# Fitting a helical minibinder to a bacterial AMP-binding protein

The starting design is a 70-residue minibinder whose three helices lie against a bacterial AMP-binding protein, possibly a single domain of it.

Target sequence: KDTLQIRDIPNGTEELLNWVNTHVNDRMLNVPGNKSIISYFDEVVSRQGNHVALVMNDLTMTYETLHNYVDAIAHMLLSNGVGKGQPVALITERSFEMIAAMLATVKVGASYIPIDIDFPKKRQGAILEDAKVTAVMSYGVEIETTLTVIQLENAKGFVESKENEQYD

Starting design: SDEDIEKFYTNQFKYFKQTLEEFTPPDGESEMEKILLQAFAAAIAKNMDAPIAKKVIEEFLKELEDDDDS

Predicted starting complex, target first:
């Protein structure tokens, strides 16, 4: 592929999305055809389910476990009315759940808006209002809002139950 | 304000870079790094005004090239 130049980045949103998919990953990823990132993730899980997908300090998470978190959170999103084309805020401590929520949002066709957990509550509220989000996903923090709050901590129990069933 | 919006998007770039460094295995063939890179870039492009998204992605690409020089 050609050397990337900053001036080659298009200004239109749809064109920018296409440019990103083609050029940001052209040195690292050759995704076949019209496959979505979630379809590619699913294929990696099927090949490498027991391999390490994520690390954080000394903690690790396998592809299979991450996939189970993504599915659980996708269900939570849909159950709360968050789906295709709808914006959802993400306000979390840094965590495996944060990563899983990003992928789950892509999976259901929604869009996520990360908001700094360290912003004052008033600033967080202003961003939520301006972005017209339909819900807030949270992890490790209390959110002051009238919007629906989807607590990502709730995904862990579902995932642990599923893994126990699978190891028999 | 415009200053708050710009700081918000600059913080998005910081979070993406930290997330890639913090959460992916330190292997150059990590499939997860590729997946997250595309997901982050798509989120920027989908959720931001195009001029702002372009600026954030340009800074992200510059940081990737500078890291490769070491």
């Amino acid at each position: 592929k050609d050397t990337l130049q900053i001036r080659d980045i298009p200004n239109g949103t749809e064109e920018l999305l296409n440019w990103v998919n083609t050029h940001v990953n052209d040195r690292m990823l050759n995704v076949p055809g019209n496959k979505s990132i979630i379809s590619y993730f699913d294929e990696v899980v099927s090949r490498q389910g027991n391999h390490v997908a994520l690390v954080m300090n000394d903690l690790t998470m396998t592809y299979e476990t991450l996939h189970n978190y993504v599915d659980a959170i996708a269900h939570m999103l849909l159950s709360n009315g968050v789906g295709k084309g709808q914006p959802v805020a993400l306000i979390t401590e840094r965590s495996f759940e944060m990563i899983a929520a990003m992928l789950a949002t892509v999976k259901v066709g929604a869009s996520y808006i990360p908001i700094d957990i360290d912003f004052p509550k008033k600033r967080q509220g202003a961003i939520l209002e301006d972005a017209k989000v339909t819900a807030v996903m949270s992890y490790g923090v209390e959110i002051e809002t009238t919007l629906t709050v989807i607590q990502l901590e709730n995904a862990k129990g579902f995932v642990e139950s599923k893994e126990n069933e699978q190891y028999d | 304000s415009d200053e708050d919006i710009e700081k918000f998007y600059t913080n998005q770039f910081k979070y993406f870079k930290q997330t890639l460094e913090e959460f992916t295995p330190p292997d150059g063939e990590s499939e997860m790094e590729k997946i997250l890179l595309q997901a982050f870039a798509a989120a920027i492009a989908k959720n931001m005004d195009a001029p702002i998204a372009k600026k954030v992605i340009e800074e992200f690409l510059k940081e990737l090239e500078d890291d490769d020089d070491s």

The binder's first helix sets F23 among target M56, F96 and I99, while its T19 and E22 engage target R94. The second lays M32, I35 and L36 along a hydrophobic surface and hydrogen-bonds through N47 to target S111 and Y112. The third reaches target I9, L16 and W19.

All structures here are models, so every effect on binding is a prediction. Each design is made from the running best and compared with it, and its mutations carry forward only if it ranks better.

## 1. P25A

Binder P25, in the loop after the first helix, rests against target A53. With alanine, the design ranks about the same, and proline stays. A25 only grazes target V55, suggesting that the ring's contact contributes little.

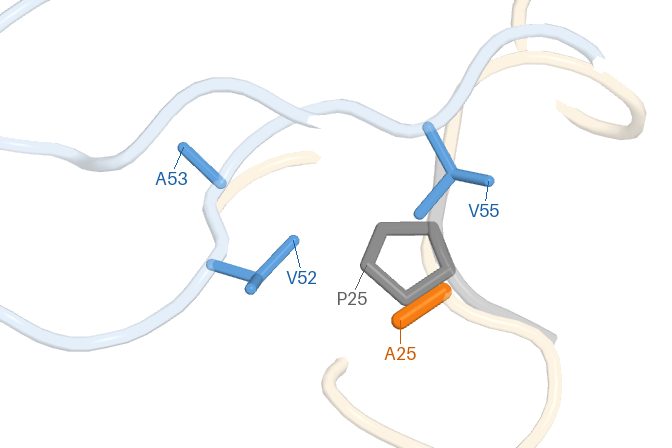
P25A beside target V52, A53 and V55, with the old side chain gray, the new one orange and target residues blue. In every panel, a dashed line is a polar contact in that particular model; the description keeps to bonds found in a majority of the models.

## 2. Q38S

In the second helix, binder Q38 leans on target L29 and I37. Shortening it leaves predicted binding essentially unchanged, so the mutation is dropped. Serine retains I37, and binder K46 gains a hydrogen bond to the backbone of target G109, perhaps offsetting the lost packing.

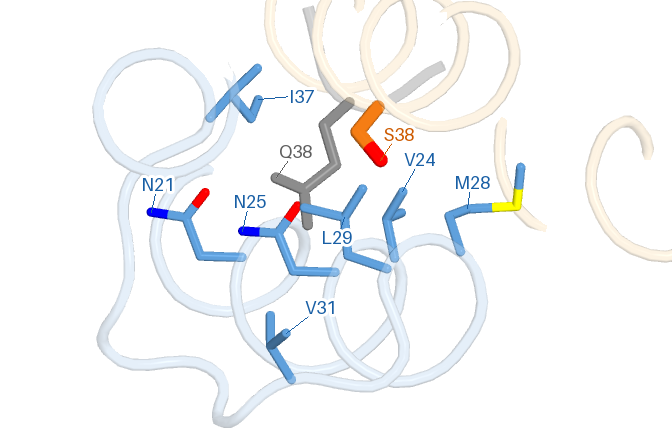
Q38S near target V24, L29 and I37.

## 3. N47H, K62R and D68E

Binder N47 hydrogen-bonds to target S111 and the Y112 backbone. In the third helix, K62 brushes target I6 and D68 has no steady partner. The design ties with the running best and is set aside. Histidine keeps the Y112 bond but exchanges S111 for packing against target I113, while R62 settles against I6, apparently an even trade.

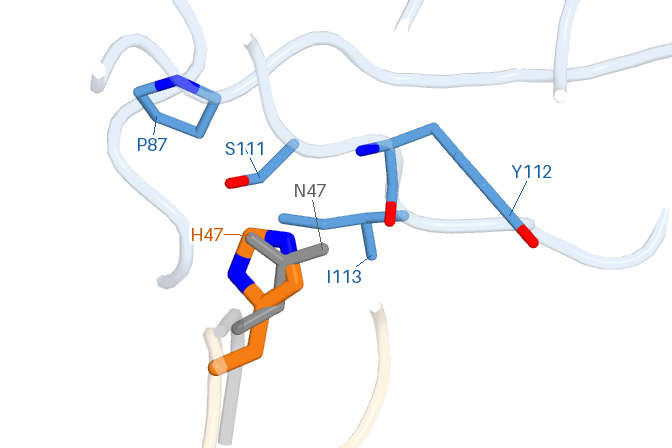
N47H beside target S111, Y112 and I113.

## 4. Q38N and A42I

Binder Q38 contacts target L29 and I37, and A42, a turn along, skims target L17. The modelled interface is about as good as before, and neither mutation is kept. In a shifted pose, both new side chains meet I37, and binder K46 bonds to the target G109 backbone. These gains may balance the loss of L29.

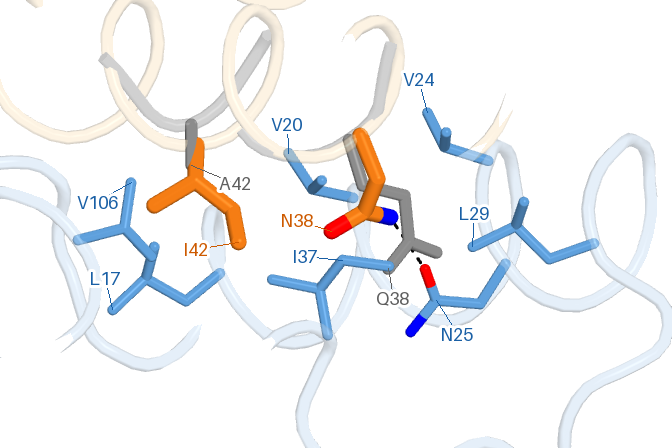
Q38N and A42I with target L17, L29 and I37.

## 5. Q12N, Q18M and F23E

Along the first helix, binder Q12 bonds to the backbone of target P114, and Q18 grazes target R94. Binder F23 shares a backbone hydrogen bond with target V55 and fills the pocket around M56, F96 and I99.

This design ranks worse and is discarded. No reliable pose emerges, so its contacts cannot be read. Placing charged glutamate in a hydrophobic pocket is a plausible cause, though the other mutations may contribute.

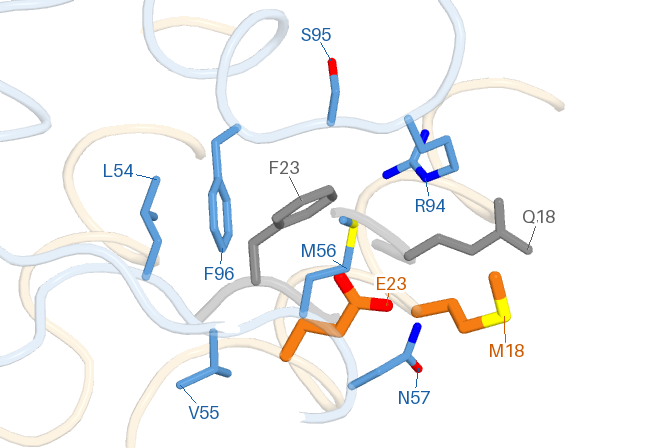
F23E and Q18M laid onto the earlier design's pose, near target V55, M56, R94 and F96.

## 6. F23M, A42L and A50L

Binder F23 occupies that pocket, A42 lightly touches target L17, and A50 in the third helix has no steady contact. The modelled interface improves, making this the running best.

The pose shifts. Methionine preserves the V55 bond and much of the pocket packing, L42 reaches target V24 and I37, and binder P25 picks up target V52. L50 finds no partner. A flexible nonpolar chain at 23 and longer reach at 42 may both help, but neither is tested alone.

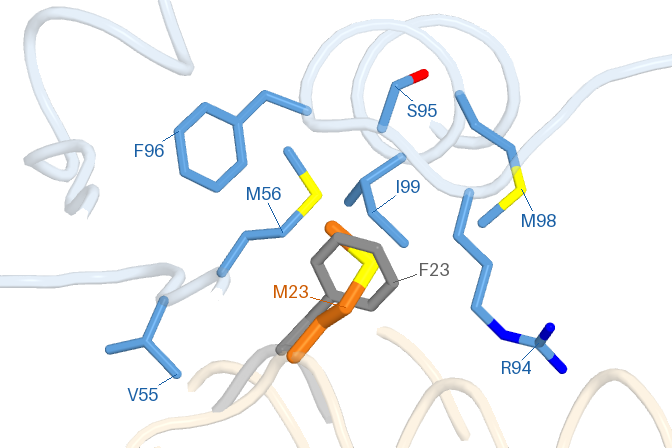
F23M among target V55, R94, F96 and I99.

## 7. E29K and A41W

Binder loop residue E29 makes no lasting contact, while A41 in the second helix sits against target V20. The ranking barely moves, and the running best stands. K29 remains free, and tryptophan still meets only V20. As the pose shifts, binder K34 gains target L29 and binder L61 loses target L16, among other exchanges that seem to cancel.

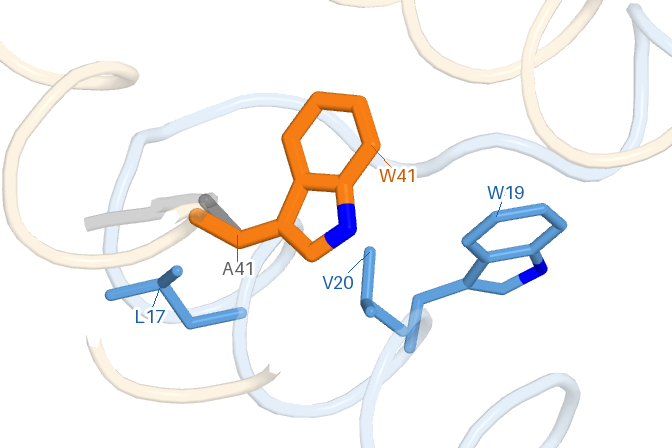
A41W beside target L17, W19 and V20.

## 8. L61F

Binder L61, in the third helix, now rests on target L16. Phenylalanine has no appreciable effect on predicted binding and is not adopted. It lacks a steady contact in the shifted pose, and binder T19 leaves target M98, so these contacts appear dispensable here.

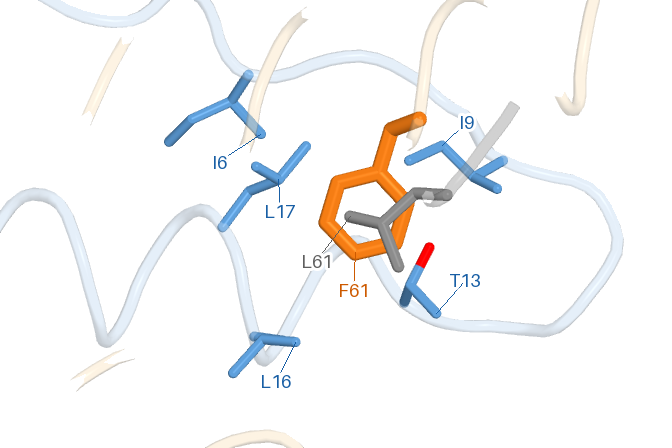
L61F near target I9, L16 and L17.

## 9. F8H, L20A and L42V

In the first helix, binder F8 lies against target P114 and L20 has no steady partner. Binder L42 spans target V24 and I37. The result ranks level with the running best, which stays. H8 and V42 make only glancing contacts, but the pose moves, bringing binder I35 to target I37 and binder L37 to target M28, possibly in compensation.

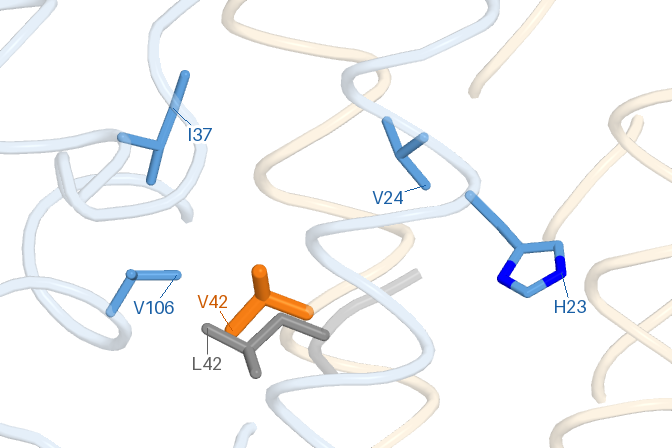
L42V with target V24, I37 and V106.

## 10. T24Y, F40Y and N47H

Binder loop residue T24 brushes target A53 and V55. Binder F40 skims target Y112, and N47 bonds to target S111 and Y112. Together the mutations are predicted to diminish binding, and they are dropped.

Both new tyrosines touch the target only lightly, while histidine keeps the hydrogen bonds and adds packing. These local contacts do not explain the decline. It may reflect a pose shift that separates binder P25 from target V52 and binder Q38 from target W19.

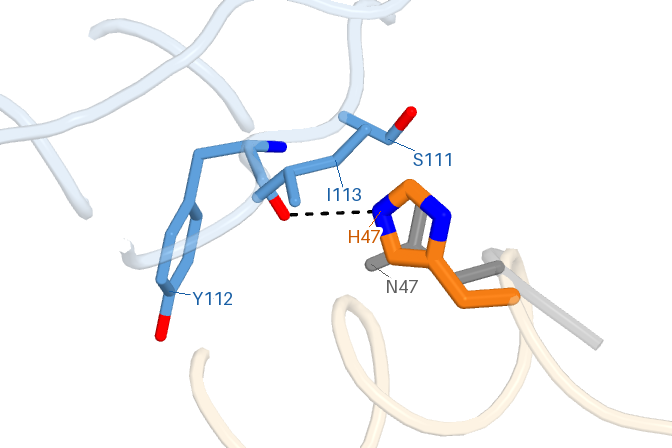
N47H against target S111, Y112 and I113.

## 11. A41L

Binder A41 presents its methyl group to target V20. With leucine the design ranks better, and A41L joins the running best. The pose adjusts and L41 meets target V24. Since tryptophan brought no gain alongside E29K, the benefit probably comes from an aliphatic shape that suits this target helix more than from bulk alone.

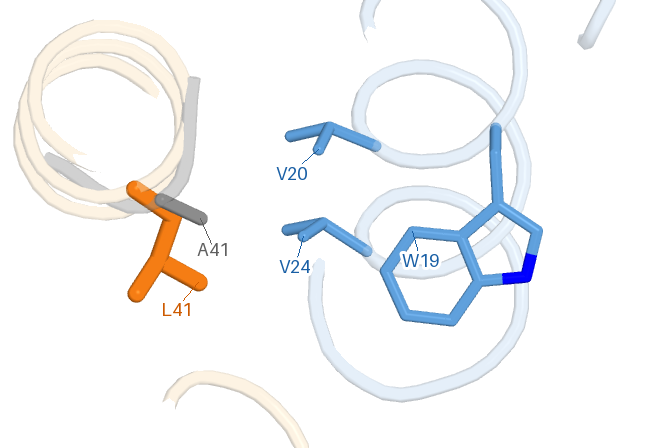
A41L beside target W19, V20 and V24.

## 12. Q38G, F40I and A53V

Binder Q38 now covers target V24, L29 and I37, while binder F40 and A53 graze target Y112 and L16, respectively. The modelled interface deteriorates, so nothing carries forward.

Binder I40 gains target M102, but G38 scarcely reaches I37, V53 has no steady contact, and binder E31 loses its packing against target Y40. Because serine and asparagine are tolerated at 38, glycine may remove too much surface or loosen the helix, although its effect is not isolated.

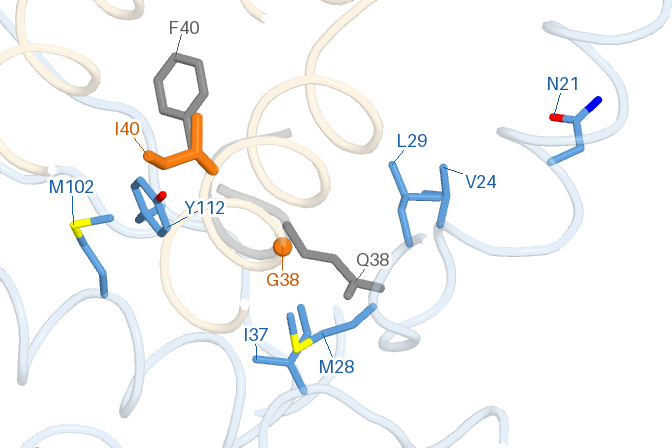
Q38G and F40I near target L29, I37, M102 and Y112.

## 13. F8Y, K34R and Q38S

Binder F8 only skims target P114 and F119. In the second helix, K34 lies on target L29, and Q38 meets target V24, L29 and I37. This combination is predicted to boost binding and becomes the running best.

Y8 hydrogen-bonds to the P114 backbone and nestles against target F119 and I127. R34 merely brushes target Y40, and S38 retains only I37. Q38S alone was neutral earlier, so tyrosine, whose hydroxyl can anchor its ring, is the likeliest contributor, though this is unproven.

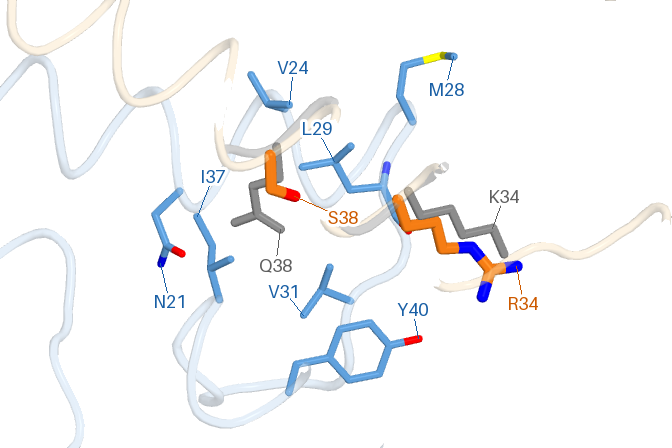
Q38S and K34R with target V24, L29, I37 and Y40.

## 14. K46M and M48L

Near the end of the second helix, binder K46 bonds to the backbones of target G109 and A110 and touches S111. Binder loop residue M48 has no steady contact. The modelled interface improves, and both mutations enter the running best.

M46 gives up those hydrogen bonds and fits against target L17, A110 and S111, while L48 stays unengaged. Elsewhere, binder R34 gains target M28. Nonpolar packing may suit this site better than a charge that must shed water, but M48L could also act through the binder's fold.

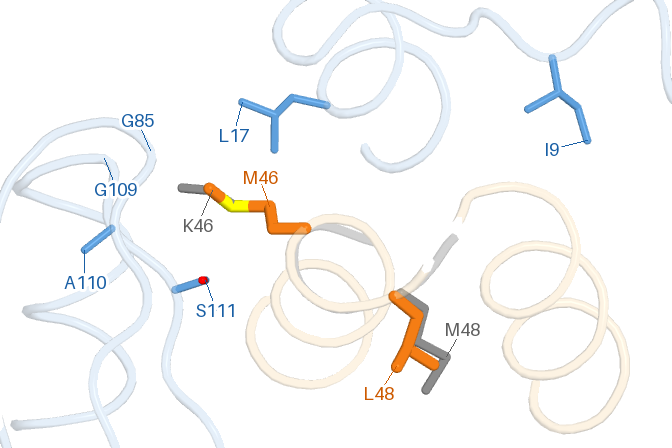
K46M and M48L near target L17, G109, A110 and S111.

## 15. A43P and I57L

Binder A43 sits against target Y112, and binder I57 against target W19. The design ranks far worse and is rejected. Proline still touches Y112, L57 switches to target L16, and binder L42 loses target I37. These changes seem modest for so large a fall. Proline, lacking a backbone amide hydrogen, probably disrupts the second helix.

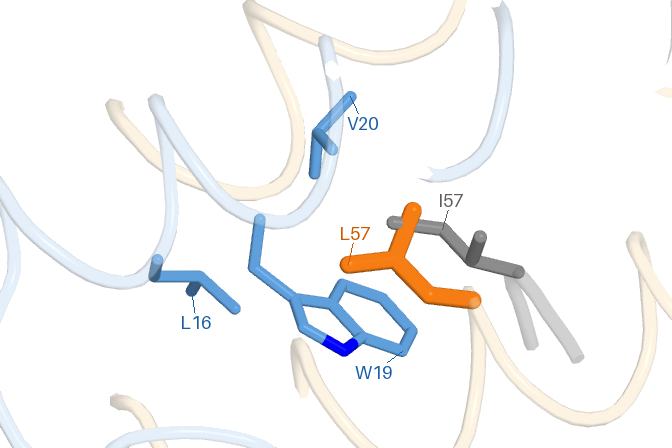
I57L beside target L16, W19 and V20.

## 16. M23K, A43G and E58D

Binder M23 fills the pocket by target F96, A43 contacts target Y112, and E58 in the third helix grazes target I9. Predicted binding diminishes sharply, leaving the running best in place.

K23 keeps the backbone bond to target V55 but loses R94, S95 and F96, and binder T19 loses its bond to R94. G43 forms a backbone hydrogen bond with Y112, while D58 makes only faint contacts. A charge in the pocket and a flexible glycine in the helix could each be costly.

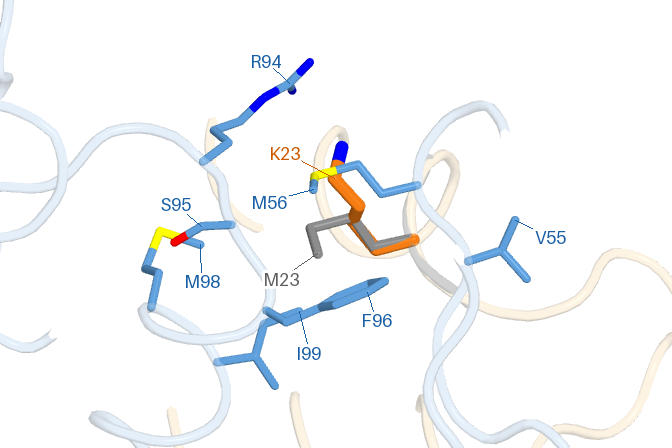
M23K among target V55, M56, F96 and I99.

## 17. N11D and A43G

Binder N11, in the first helix, has no steady partner, while A43 rests on target Y112. The modelled interface deteriorates greatly, and both mutations are discarded.

D11 remains unengaged. Binder A39, F40 and G43 gain backbone hydrogen bonds to Y112, yet M46 loses target A110 and S111. Glycine may let the helix distort at the expense of nearby packing. Every design replacing A43 falls steeply, which implicates that position, though each carries other mutations.

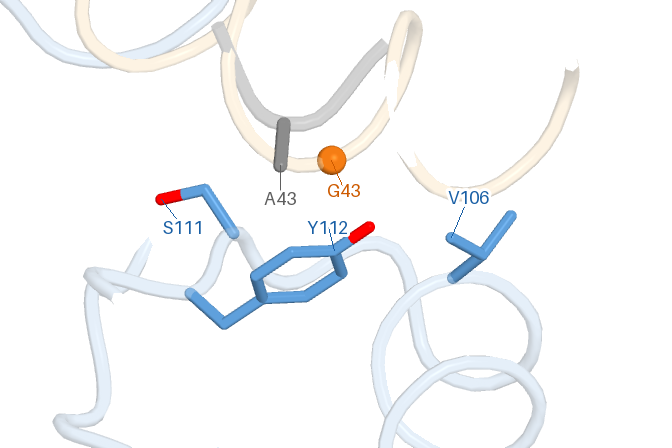
A43G beside target V106, S111 and Y112.

## 18. Y15F and L61F

Binder Y15 in the first helix lies along target R94, and L61 now touches target R27. The pair ranks worse and is not kept. F15 adds target M98 and F61 adds target V24 and M28, but binder E31 loses its hydrogen bond to target Y40, and binder M32 leaves target Y63. Those more distant losses may outweigh the added packing.

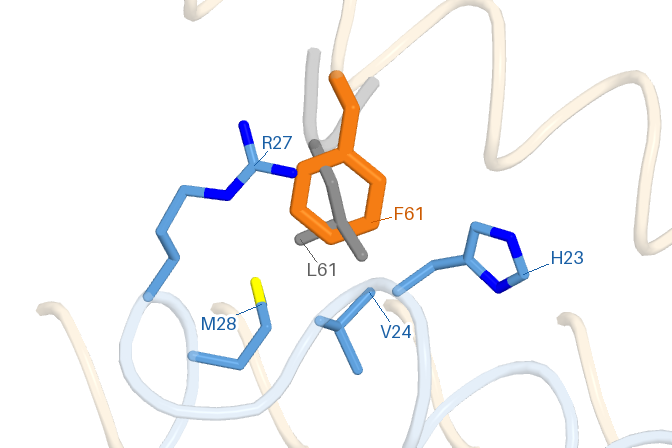
L61F with target V24, R27 and M28.

## 19. G28A and L61E

Binder loop residue G28 has no lasting contact, and L61 leans on target R27. These mutations are predicted to diminish binding, so the running best holds. A28 stays free, and E61 meets target V24 without forming a salt bridge to R27. Binder R34 loses target M28, though contacts appear elsewhere. A carboxylate on a nonpolar surface, or a loop deprived of glycine's flexibility, could explain the decline.

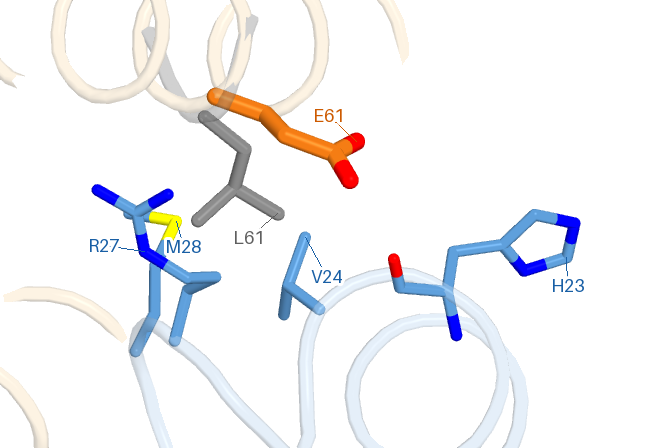
L61E near target V24, R27 and M28.

## The overall best and what the target favors

Design 14 is the overall best and ranks far better than the start, with a confidently predicted interface. It carries F8Y, F23M, K34R, Q38S, A41L, A42L, K46M, M48L and A50L.

Final design: SDEDIEKYYTNQFKYFKQTLEEMTPPDGESEMERILLSAFLLAIAMNLDLPIAKKVIEEFLKELEDDDDS

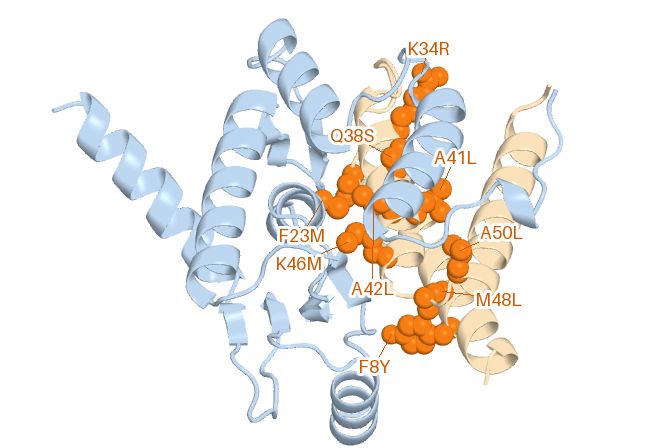
The final complex, with the target pale blue, the binder pale orange and side chains that differ from the start as orange spheres.

The predictions favor an aliphatic face on the binder's second helix. M32, I35 and L36 cover the hydrophobic surface around target L54, F41 and L103. Binder L41 meets target V24, L42 reaches target V20, I37 and V106, and M46 lies by target L17 and A110. Only the gain from L41 is shown in isolation.

On the first helix, the models favor an uncharged hydrophobe such as methionine at 23, in the pocket by target F96, and tyrosine at 8, bonding to the target P114 backbone. Other polar contacts frame the packing: binder T19 and E22 with target R94, binder E31 with target Y40 and R47, and binder N47 with target S111 and Y112. A small polar residue suffices at binder position 38.

Although the evidence comes from combined mutations, the predictions favor keeping alanine at binder position 43 and leucine at 61, and avoiding charge at 23 and glycine or proline within the second helix.